# Editing a minibinder against FlgN

Target, the FlgN protein from Planctomycetota: MINGSEISVLVAKRHATLVELVDLGYEQIGAARSGRMNELMHILAKKQNPLAALAAISKQLSRAVGDDPDERDWPSIEMRNQSRELNTQCDRMLKELMDQEAECEQVLVHSRDQIQEQLARCDGAKRANQSYNQASQTSQTGGQLDLSSG

Starting binder, an 88-residue minibinder: NKQLIFLLMIRAALKSKKGVSEEEVKKKARKILDDSGLDDEDKKKIFDDFIEFVKLLSKQRKMLFGDDDKQEKIVEKAVKFIKAVLEE

In silico complex, binder last:
Amino acid sequence: MINGSEISVLVAKRHATLVELVDLGYEQIGAARSGRMNELMHILAKKQNPLAALAAISKQLSRAVGDDPDERDWPSIEMRNQSRELNTQCDRMLKELMDQEAECEQVLVHSRDQIQEQLARCDGAKRANQSYNQASQTSQTGGQLDLSSG
Amino acid sequence: NKQLIFLLMIRAALKSKKGVSEEEVKKKARKILDDSGLDDEDKKKIFDDFIEFVKLLSKQRKMLFGDDDKQEKIVEKAVKFIKAVLEE
Repeated sequence: MINGSEISVLVAKRHATLVELVDLGYEQIGAARSGRMNELMHILAKKQNPLAALAAISKQLSRAVGDDPDERDWPSIEMRNQSRELNTQCDRMLKELMDQEAECEQVLVHSRDQIQEQLARCDGAKRANQSYNQASQTSQTGGQLDLSSG
Repeated sequence: NKQLIFLLMIRAALKSKKGVSEEEVKKKARKILDDSGLDDEDKKKIFDDFIEFVKLLSKQRKMLFGDDDKQEKIVEKAVKFIKAVLEE
């Protein structure tokens, strides 16, 4: 059985990790909006370690599934209340991450349409744009990366 | 322009239907790239970047939302557990 002190530490770590991910998510949207695709890749790479940390914390917390919650020892009511508040913030941040992913996809799908149409008048950009248009006409639903909202 | 070609490849991947294989997405992205008129060195780099982008985005989704029925929805389980433990 994982005790209250251990849960408090894991919730605090989860909270700090989510703060980092939300900040990177706003940077990700900014890079997507300005078409800076190399920066976008860099930001996605920077998110990998915090994402792995989030998954590890979730796995550690899942080990206590089935424990009797009434037998859990908390060092103080203040610690339990602080952990509850941090968890509430974590819930908001997780929803914000999902919204960021949806917004980034929307930006990538719609950004540079004006420039793309202008470049389609050039030989190379025109052929690339025609290949993209063919792919778009066959599918107007969500991405193959399984990015659908939860 | 190289970044525009990359963007078009990413858009094709994002607009693909659910259930379309990874190989079909790569084939579509390859066609866009081959039709761009870029030289072989640029095409190789852009395709490698495309593969890495798709890999990074796939990993991000897996770790945030879980995968299909072969892997647990780690985030969902953790949220349910935390709520159960902190409320009772």

The site is mostly helical. Binder helix 1 lies against target Met37, Val109 and Tyr132, with helix 2 also reaching Tyr132. Helix 3 follows the target from Met41 to Leu51 and meets Glu101, while helix 4 touches target Leu61, Trp74 and Asn87. All structures and binding outcomes here are computed, not measured.

## 1. Lys18 to Leu

With binder Lys18 changed to Leu, predicted affinity falls. This loop lysine only grazes target Gly142 and Gly143, and leucine finds no lasting partner. Binder Gln3 and Arg11 lose hydrogen bonds to the backbones of target Met37 and Leu108, respectively, so the cost may be indirect. The starting binder remains the working design.

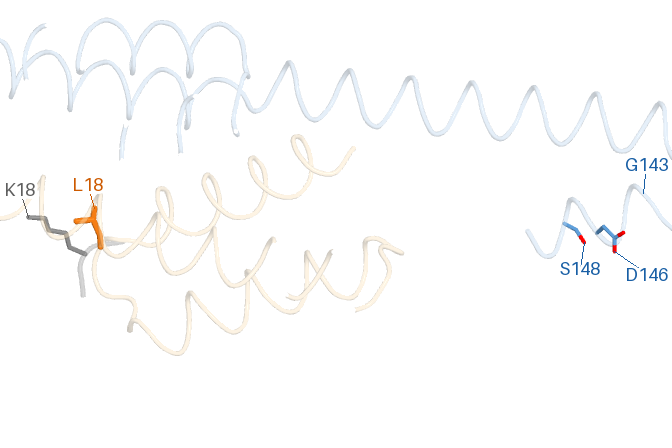
Lys18 to Leu, with the old side chain gray, the new one orange, and target Gly143, Asp146 and Ser148 blue. The close-ups each come from a single predicted structure, whose polar contacts are dashed; some don't hold up in repeat predictions, and the text doesn't count them.

## 2. Ile74 to Val

Shortening binder Ile74 to Val leaves predicted affinity about level. Isoleucine rests against target Ala55 and Ser58, whereas valine makes no consistent contact, suggesting that this packing contributes little. The edit is not kept.

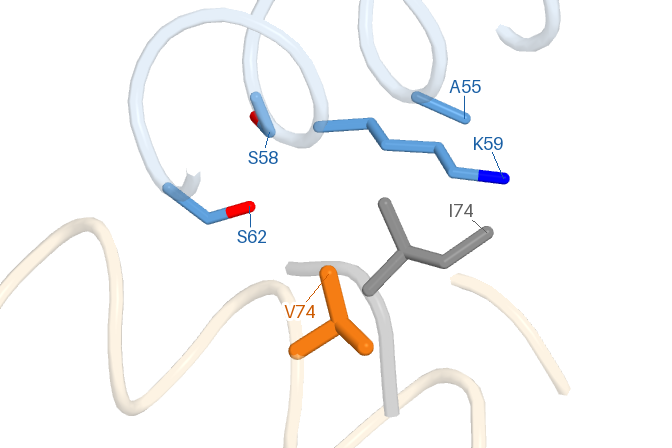
Ile74 to Val beside target Ala55, Ser58, Lys59 and Ser62.

## 3. Leu8 to Phe, Arg11 to Asn, Glu88 to Tyr

This mutant is less likely to bind, by the model. Phe8 trades leucine's contacts with target Ala128 and Tyr132 for Asn129. Asn11 still hydrogen-bonds to the target backbone at Leu108 and Val109, but loses arginine's bond to Ser111 and its packing on Val109 and Tyr132. Position 88 stays peripheral. Thinner coverage of target Tyr132 may be responsible, and all three edits are dropped.

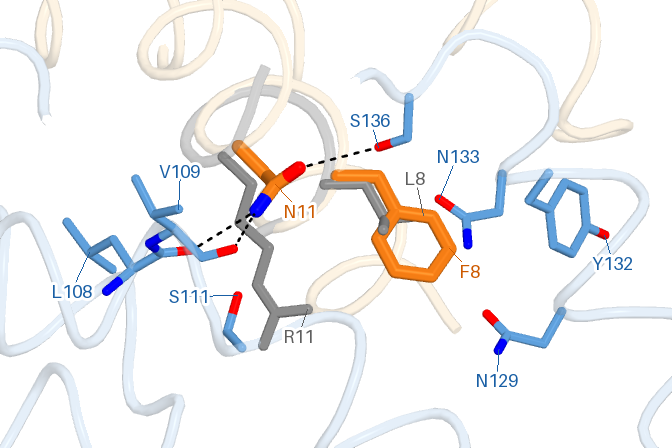
Arg11 to Asn and Leu8 to Phe near target Leu108, Val109, Asn129 and Tyr132.

## 4. Leu56 to Gln, Phe65 to Gln, Leu86 to Phe

Predicted affinity decreases sharply. In binder helix 3, Gln56 loses target Ala45 and Gln65 only brushes Met98. Phe86 gains target Arg80 but gives up Trp74 and a backbone hydrogen bond to Arg84. Polar amides plausibly suit the greasy helix 3 contacts poorly, though no edit can be blamed alone. The working design stands.

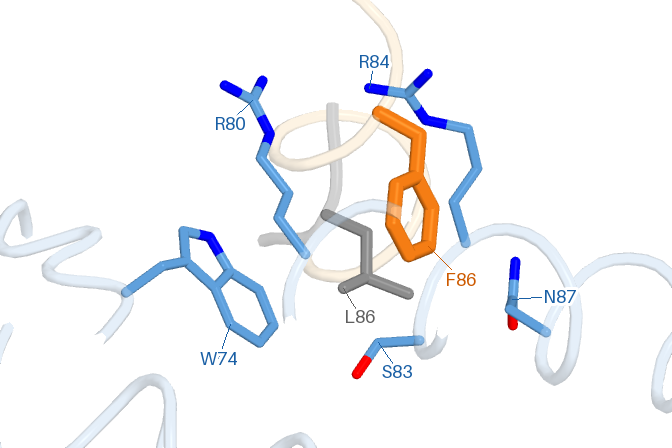
Leu86 to Phe among target Trp74, Arg80, Ser83, Arg84 and Asn87.

## 5. Lys17 to Leu

Replacing binder Lys17 with Leu makes predicted affinity fall steeply. The loop lysine lightly touches the target's tail around Ser139 to Gln144, and leucine holds no contact. The binder shifts position, and its Gln3 loses the bond to target Met37. Such faint local contacts do not explain so large an effect. Lys17 stays.

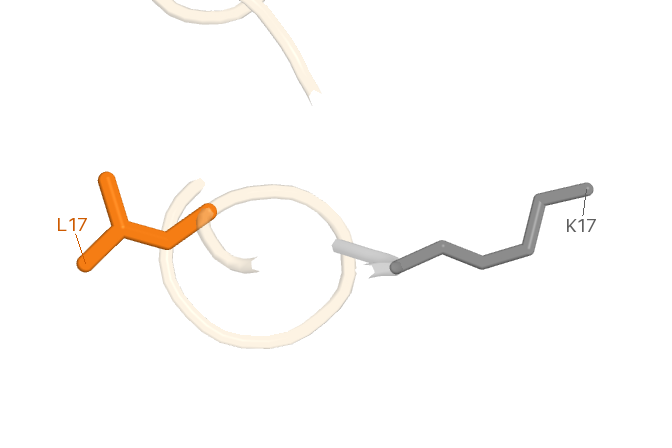
Lys17 to Leu, with the old binder laid onto the new pose and no target residue near enough to draw.

## 6. Gln3 to Glu

When Gln3, at the start of binder helix 1, becomes Glu, predicted affinity rises. Glutamate keeps the hydrogen bond to the backbone of target Met37 and adds packing against Arg36 and Asn38. Its negative charge may suit the nearby arginine, although no salt bridge appears. This mutant becomes the working design.

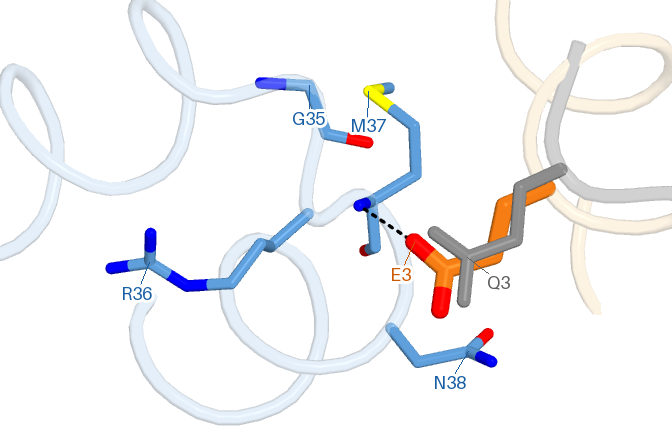
Gln3 to Glu beside target Gly35, Arg36, Met37 and Asn38.

## 7. Glu22 to Ser, Leu64 to Val, Glu87 to Leu

The mutant is much less likely to bind, by the model. Binder position 22 has no regular partner either way, and Leu87 settles against target Arg84. Val64 swaps target Leu97 for Met98 while keeping Glu101. Farther off, binder Glu3 and Ile10 lose their hold on target Met37, so the damage may be spread out. None of the edits is retained.

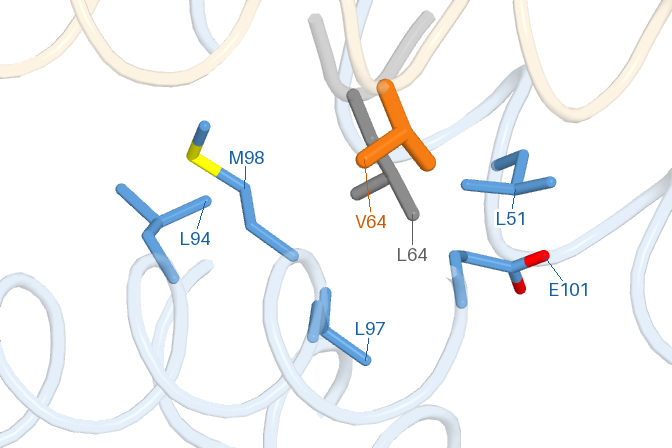
Leu64 to Val near target Leu97, Met98 and Glu101.

## 8. Val75 to Leu, Phe81 to Trp, Val85 to Ile

Predicted affinity increases with these edits to binder helix 4. Leu75 reaches target Leu54, Ala55 and Leu94, and Trp81 adds Ser62 to the existing Val65 contact. Ile85 nestles against target Ile7, Leu61, Ala64 and Val65, where the working design's valine makes only glancing contacts. Larger side chains probably fill this mostly nonpolar surface better. All three are carried forward, their separate shares unknown.

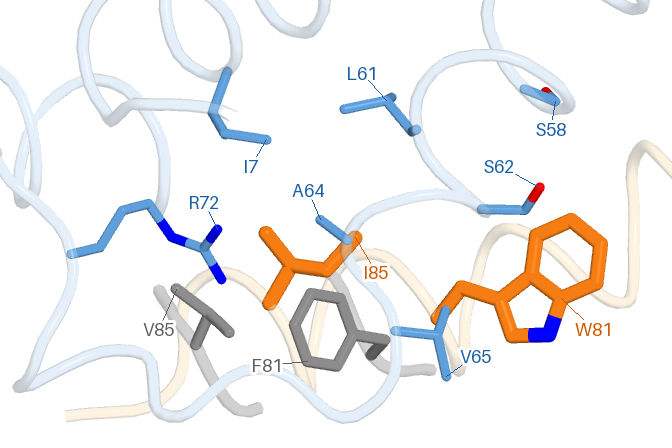
Val85 to Ile and Phe81 to Trp near target Ile7, Leu61, Ser62, Ala64 and Val65.

## 9. Leu56 to Phe, Trp81 to Gln, Leu86 to Trp

Here predicted affinity falls a long way. Phe56 adds target Met41, Gln81 hydrogen-bonds to Ser62 but loses Val65, and Trp86 extends to Ile7, Val11 and Arg80. Elsewhere, binder Glu3, Glu76 and Ile82 lose target Arg36, Met98 and Arg14, respectively. The bulkier side chains may disturb the overall fit, but the contacts identify no culprit. The working design is unchanged.

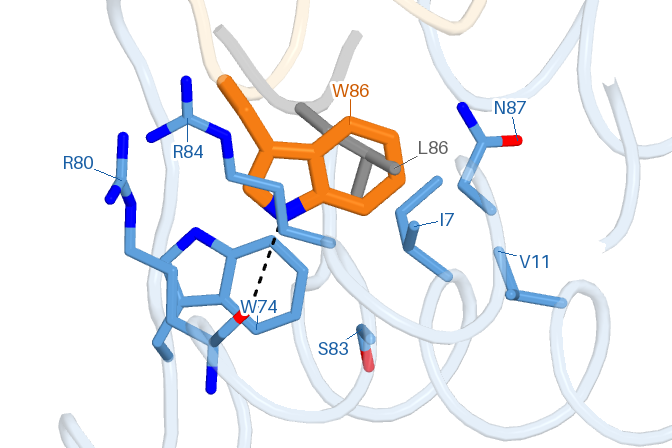
Leu86 to Trp among target Ile7, Val11, Trp74, Arg80 and Arg84.

## 10. Asp49 to Asn, Leu57 to Phe, Gln60 to Asn

These helix 3 edits leave predicted affinity essentially unchanged. Asn49 loosens from target Met41, while Phe57 keeps Leu44 and adds Glu105. Asn60 leaves target Lys47 and Glu101 to hydrogen-bond with Gln48 and the Leu44 backbone. Binder Ile10 and Phe53 lose target Met37, so gains and losses may cancel. The mutant is set aside.

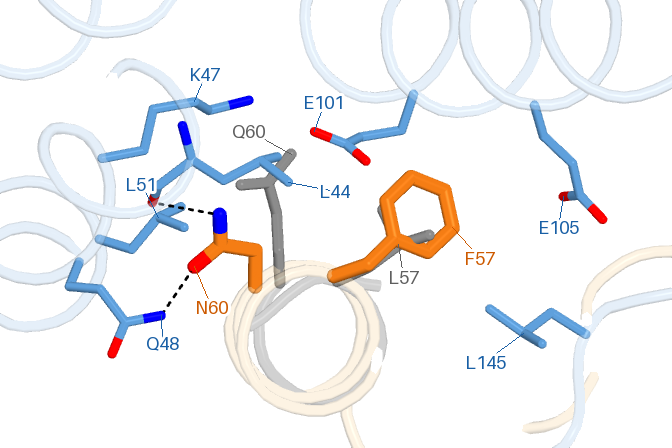
Gln60 to Asn and Leu57 to Phe near target Leu44, Gln48, Glu101 and Glu105.

## 11. Gln60 to Asn, Leu86 to Trp, Glu87 to Gly

This combination is more likely to bind, by the model. Asn60 again exchanges target Lys47 and Glu101 for a bond to the Leu44 backbone, and binder Met63 gains target Gln48 and Ala52. Trp86 keeps leucine's packing partners, adds target Val11, and hydrogen-bonds to Ser83 and the Arg80 backbone; an indole offers both a broad face and a donor. Gly87 makes almost no contact. The three edits enter the working design together.

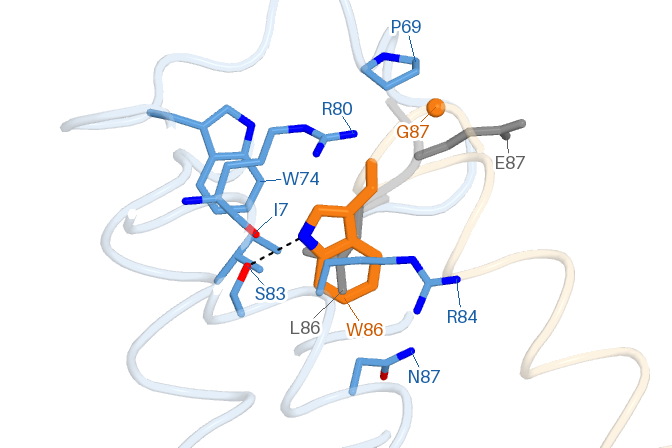
Leu86 to Trp and Glu87 to Gly near target Pro69, Trp74, Arg80, Ser83 and Arg84.

## 12. Trp81 to Gln

Changing binder Trp81 to Gln alone barely moves predicted affinity. In the working design, the ring lies against target Arg14, Ser58, Leu61 and Ser62 and hydrogen-bonds to Ser62, while glutamine merely skims that surface. These contacts therefore look dispensable, and this edit probably does not explain mutant 9. Trp81 remains.

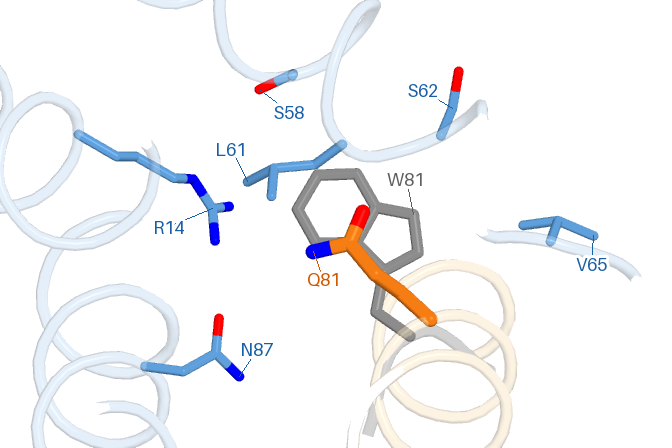
Trp81 to Gln beside target Arg14, Ser58, Leu61 and Ser62.

## 13. Arg11 to Lys, Trp81 to Gln, Glu88 to Asp

Predicted affinity holds roughly steady. Lys11 stays on target Tyr132 and bonds to the Ser111 backbone in place of Leu108 and Val109. Gln81 retains only target Leu61, and Asp88 preserves the salt bridges to Arg80 and Arg84. Conserving both charges may be enough, but the mutant is not adopted.

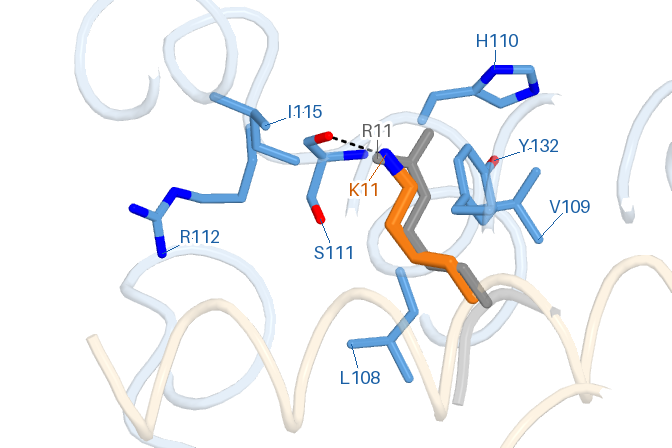
Arg11 to Lys near target Leu108, Val109, Ser111 and Tyr132.

## 14. Ile85 to Trp

Enlarging binder Ile85 to Trp makes predicted affinity decrease. Tryptophan keeps target Ile7 and Arg72 and gains Leu61 and Asn87, but leaves Ala64 and Trp74. Binder Trp86 also loses target Val11, and Trp81 its bond to Ser62. The ring seems too bulky to sit without disturbing its neighbors. Ile85 is retained.

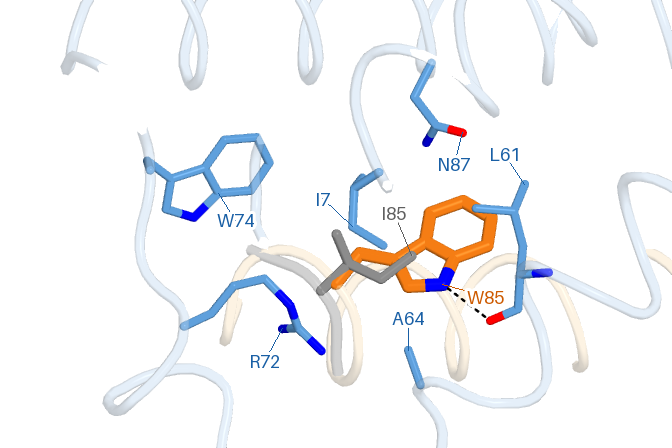
Ile85 to Trp among target Ile7, Leu61, Ala64, Trp74 and Asn87.

## 15. Asn60 to Gln

Returning binder Asn60 to Gln gives a mutant less likely to bind, by the model. Glutamine recovers hydrogen bonds to target Lys47 and Glu101 but forfeits the one to the Leu44 backbone. Binder Leu57 and Met63 lose target Leu44 and Gln48, respectively. This reversal isolates a benefit from asparagine, perhaps because the shorter amide lets helix 3 sit closer. Asn60 stays.

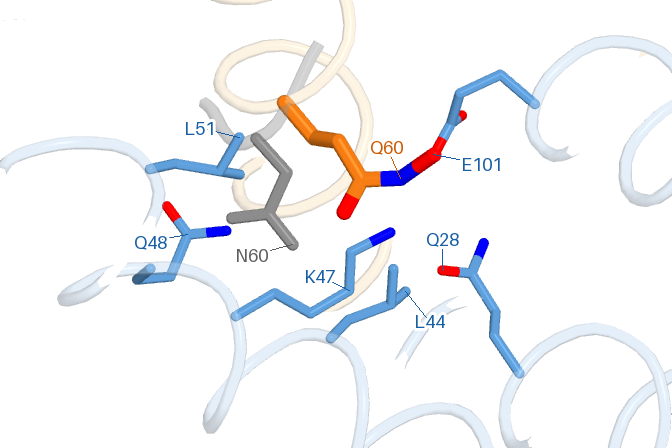
Asn60 to Gln near target Leu44, Lys47, Gln48 and Glu101.

## 16. Leu56 to Tyr, Asn60 to Leu, Trp81 to Gln

Predicted affinity falls heavily. Tyr56 abandons target Ala45 and Gln48 for Leu51, Lys47 and Glu101. Leu60 cannot make asparagine's hydrogen bond, Gln81 just grazes target Val65, and the binder shifts position. Since Gln81 alone is tolerated, the helix 3 edits are the likelier cause. The mutant is discarded.

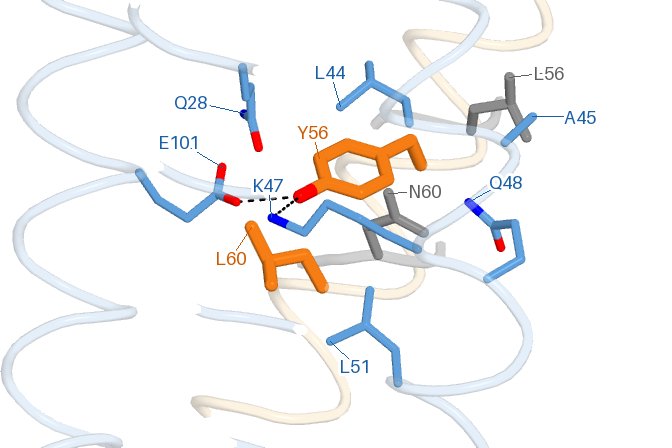
Leu56 to Tyr and Asn60 to Leu near target Leu44, Lys47, Gln48, Leu51 and Glu101.

## The final design and what the target favors

Mutant 11 is the best overall, with far higher predicted affinity than the start and a confidently modelled interface. It carries Gln3 to Glu, Gln60 to Asn, Val75 to Leu, Phe81 to Trp, Val85 to Ile, Leu86 to Trp and Glu87 to Gly.

Final binder: NKELIFLLMIRAALKSKKGVSEEEVKKKARKILDDSGLDDEDKKKIFDDFIEFVKLLSKNRKMLFGDDDKQEKILEKAVKWIKAIWGE

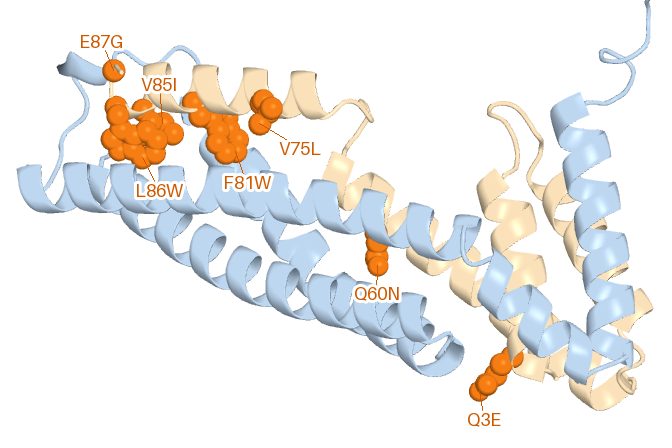
The final complex, with the target pale blue, the binder pale orange and the changed side chains as orange spheres.

On binder helix 1, the predictions favor Glu3, although its contacts fade in the final model, and a long basic side chain at 11 that reaches target Tyr132 and the nearby backbone. On helix 3, they favor nonpolar Phe53, Leu56 and Leu64 along target Met41, Leu44 and Leu51, with a short amide at 60 bonding to the Leu44 backbone.

On helix 4, they favor a medium, branched side chain at 85 against target Ile7 and Trp74. Trp86 beside target Arg80 and Ser83 belongs to the favored combination but is never tested alone. An acid at 88 pairs with target Arg80 and Arg84, while binder positions 74 and 81 tolerate smaller residues.

The predictions argue against leucine at binder loop positions 17 and 18, tryptophan at 85 and glutamine at 60. Replacing Leu56 also looks risky: every mutant that does so suffers a large fall in predicted affinity, though always alongside other edits.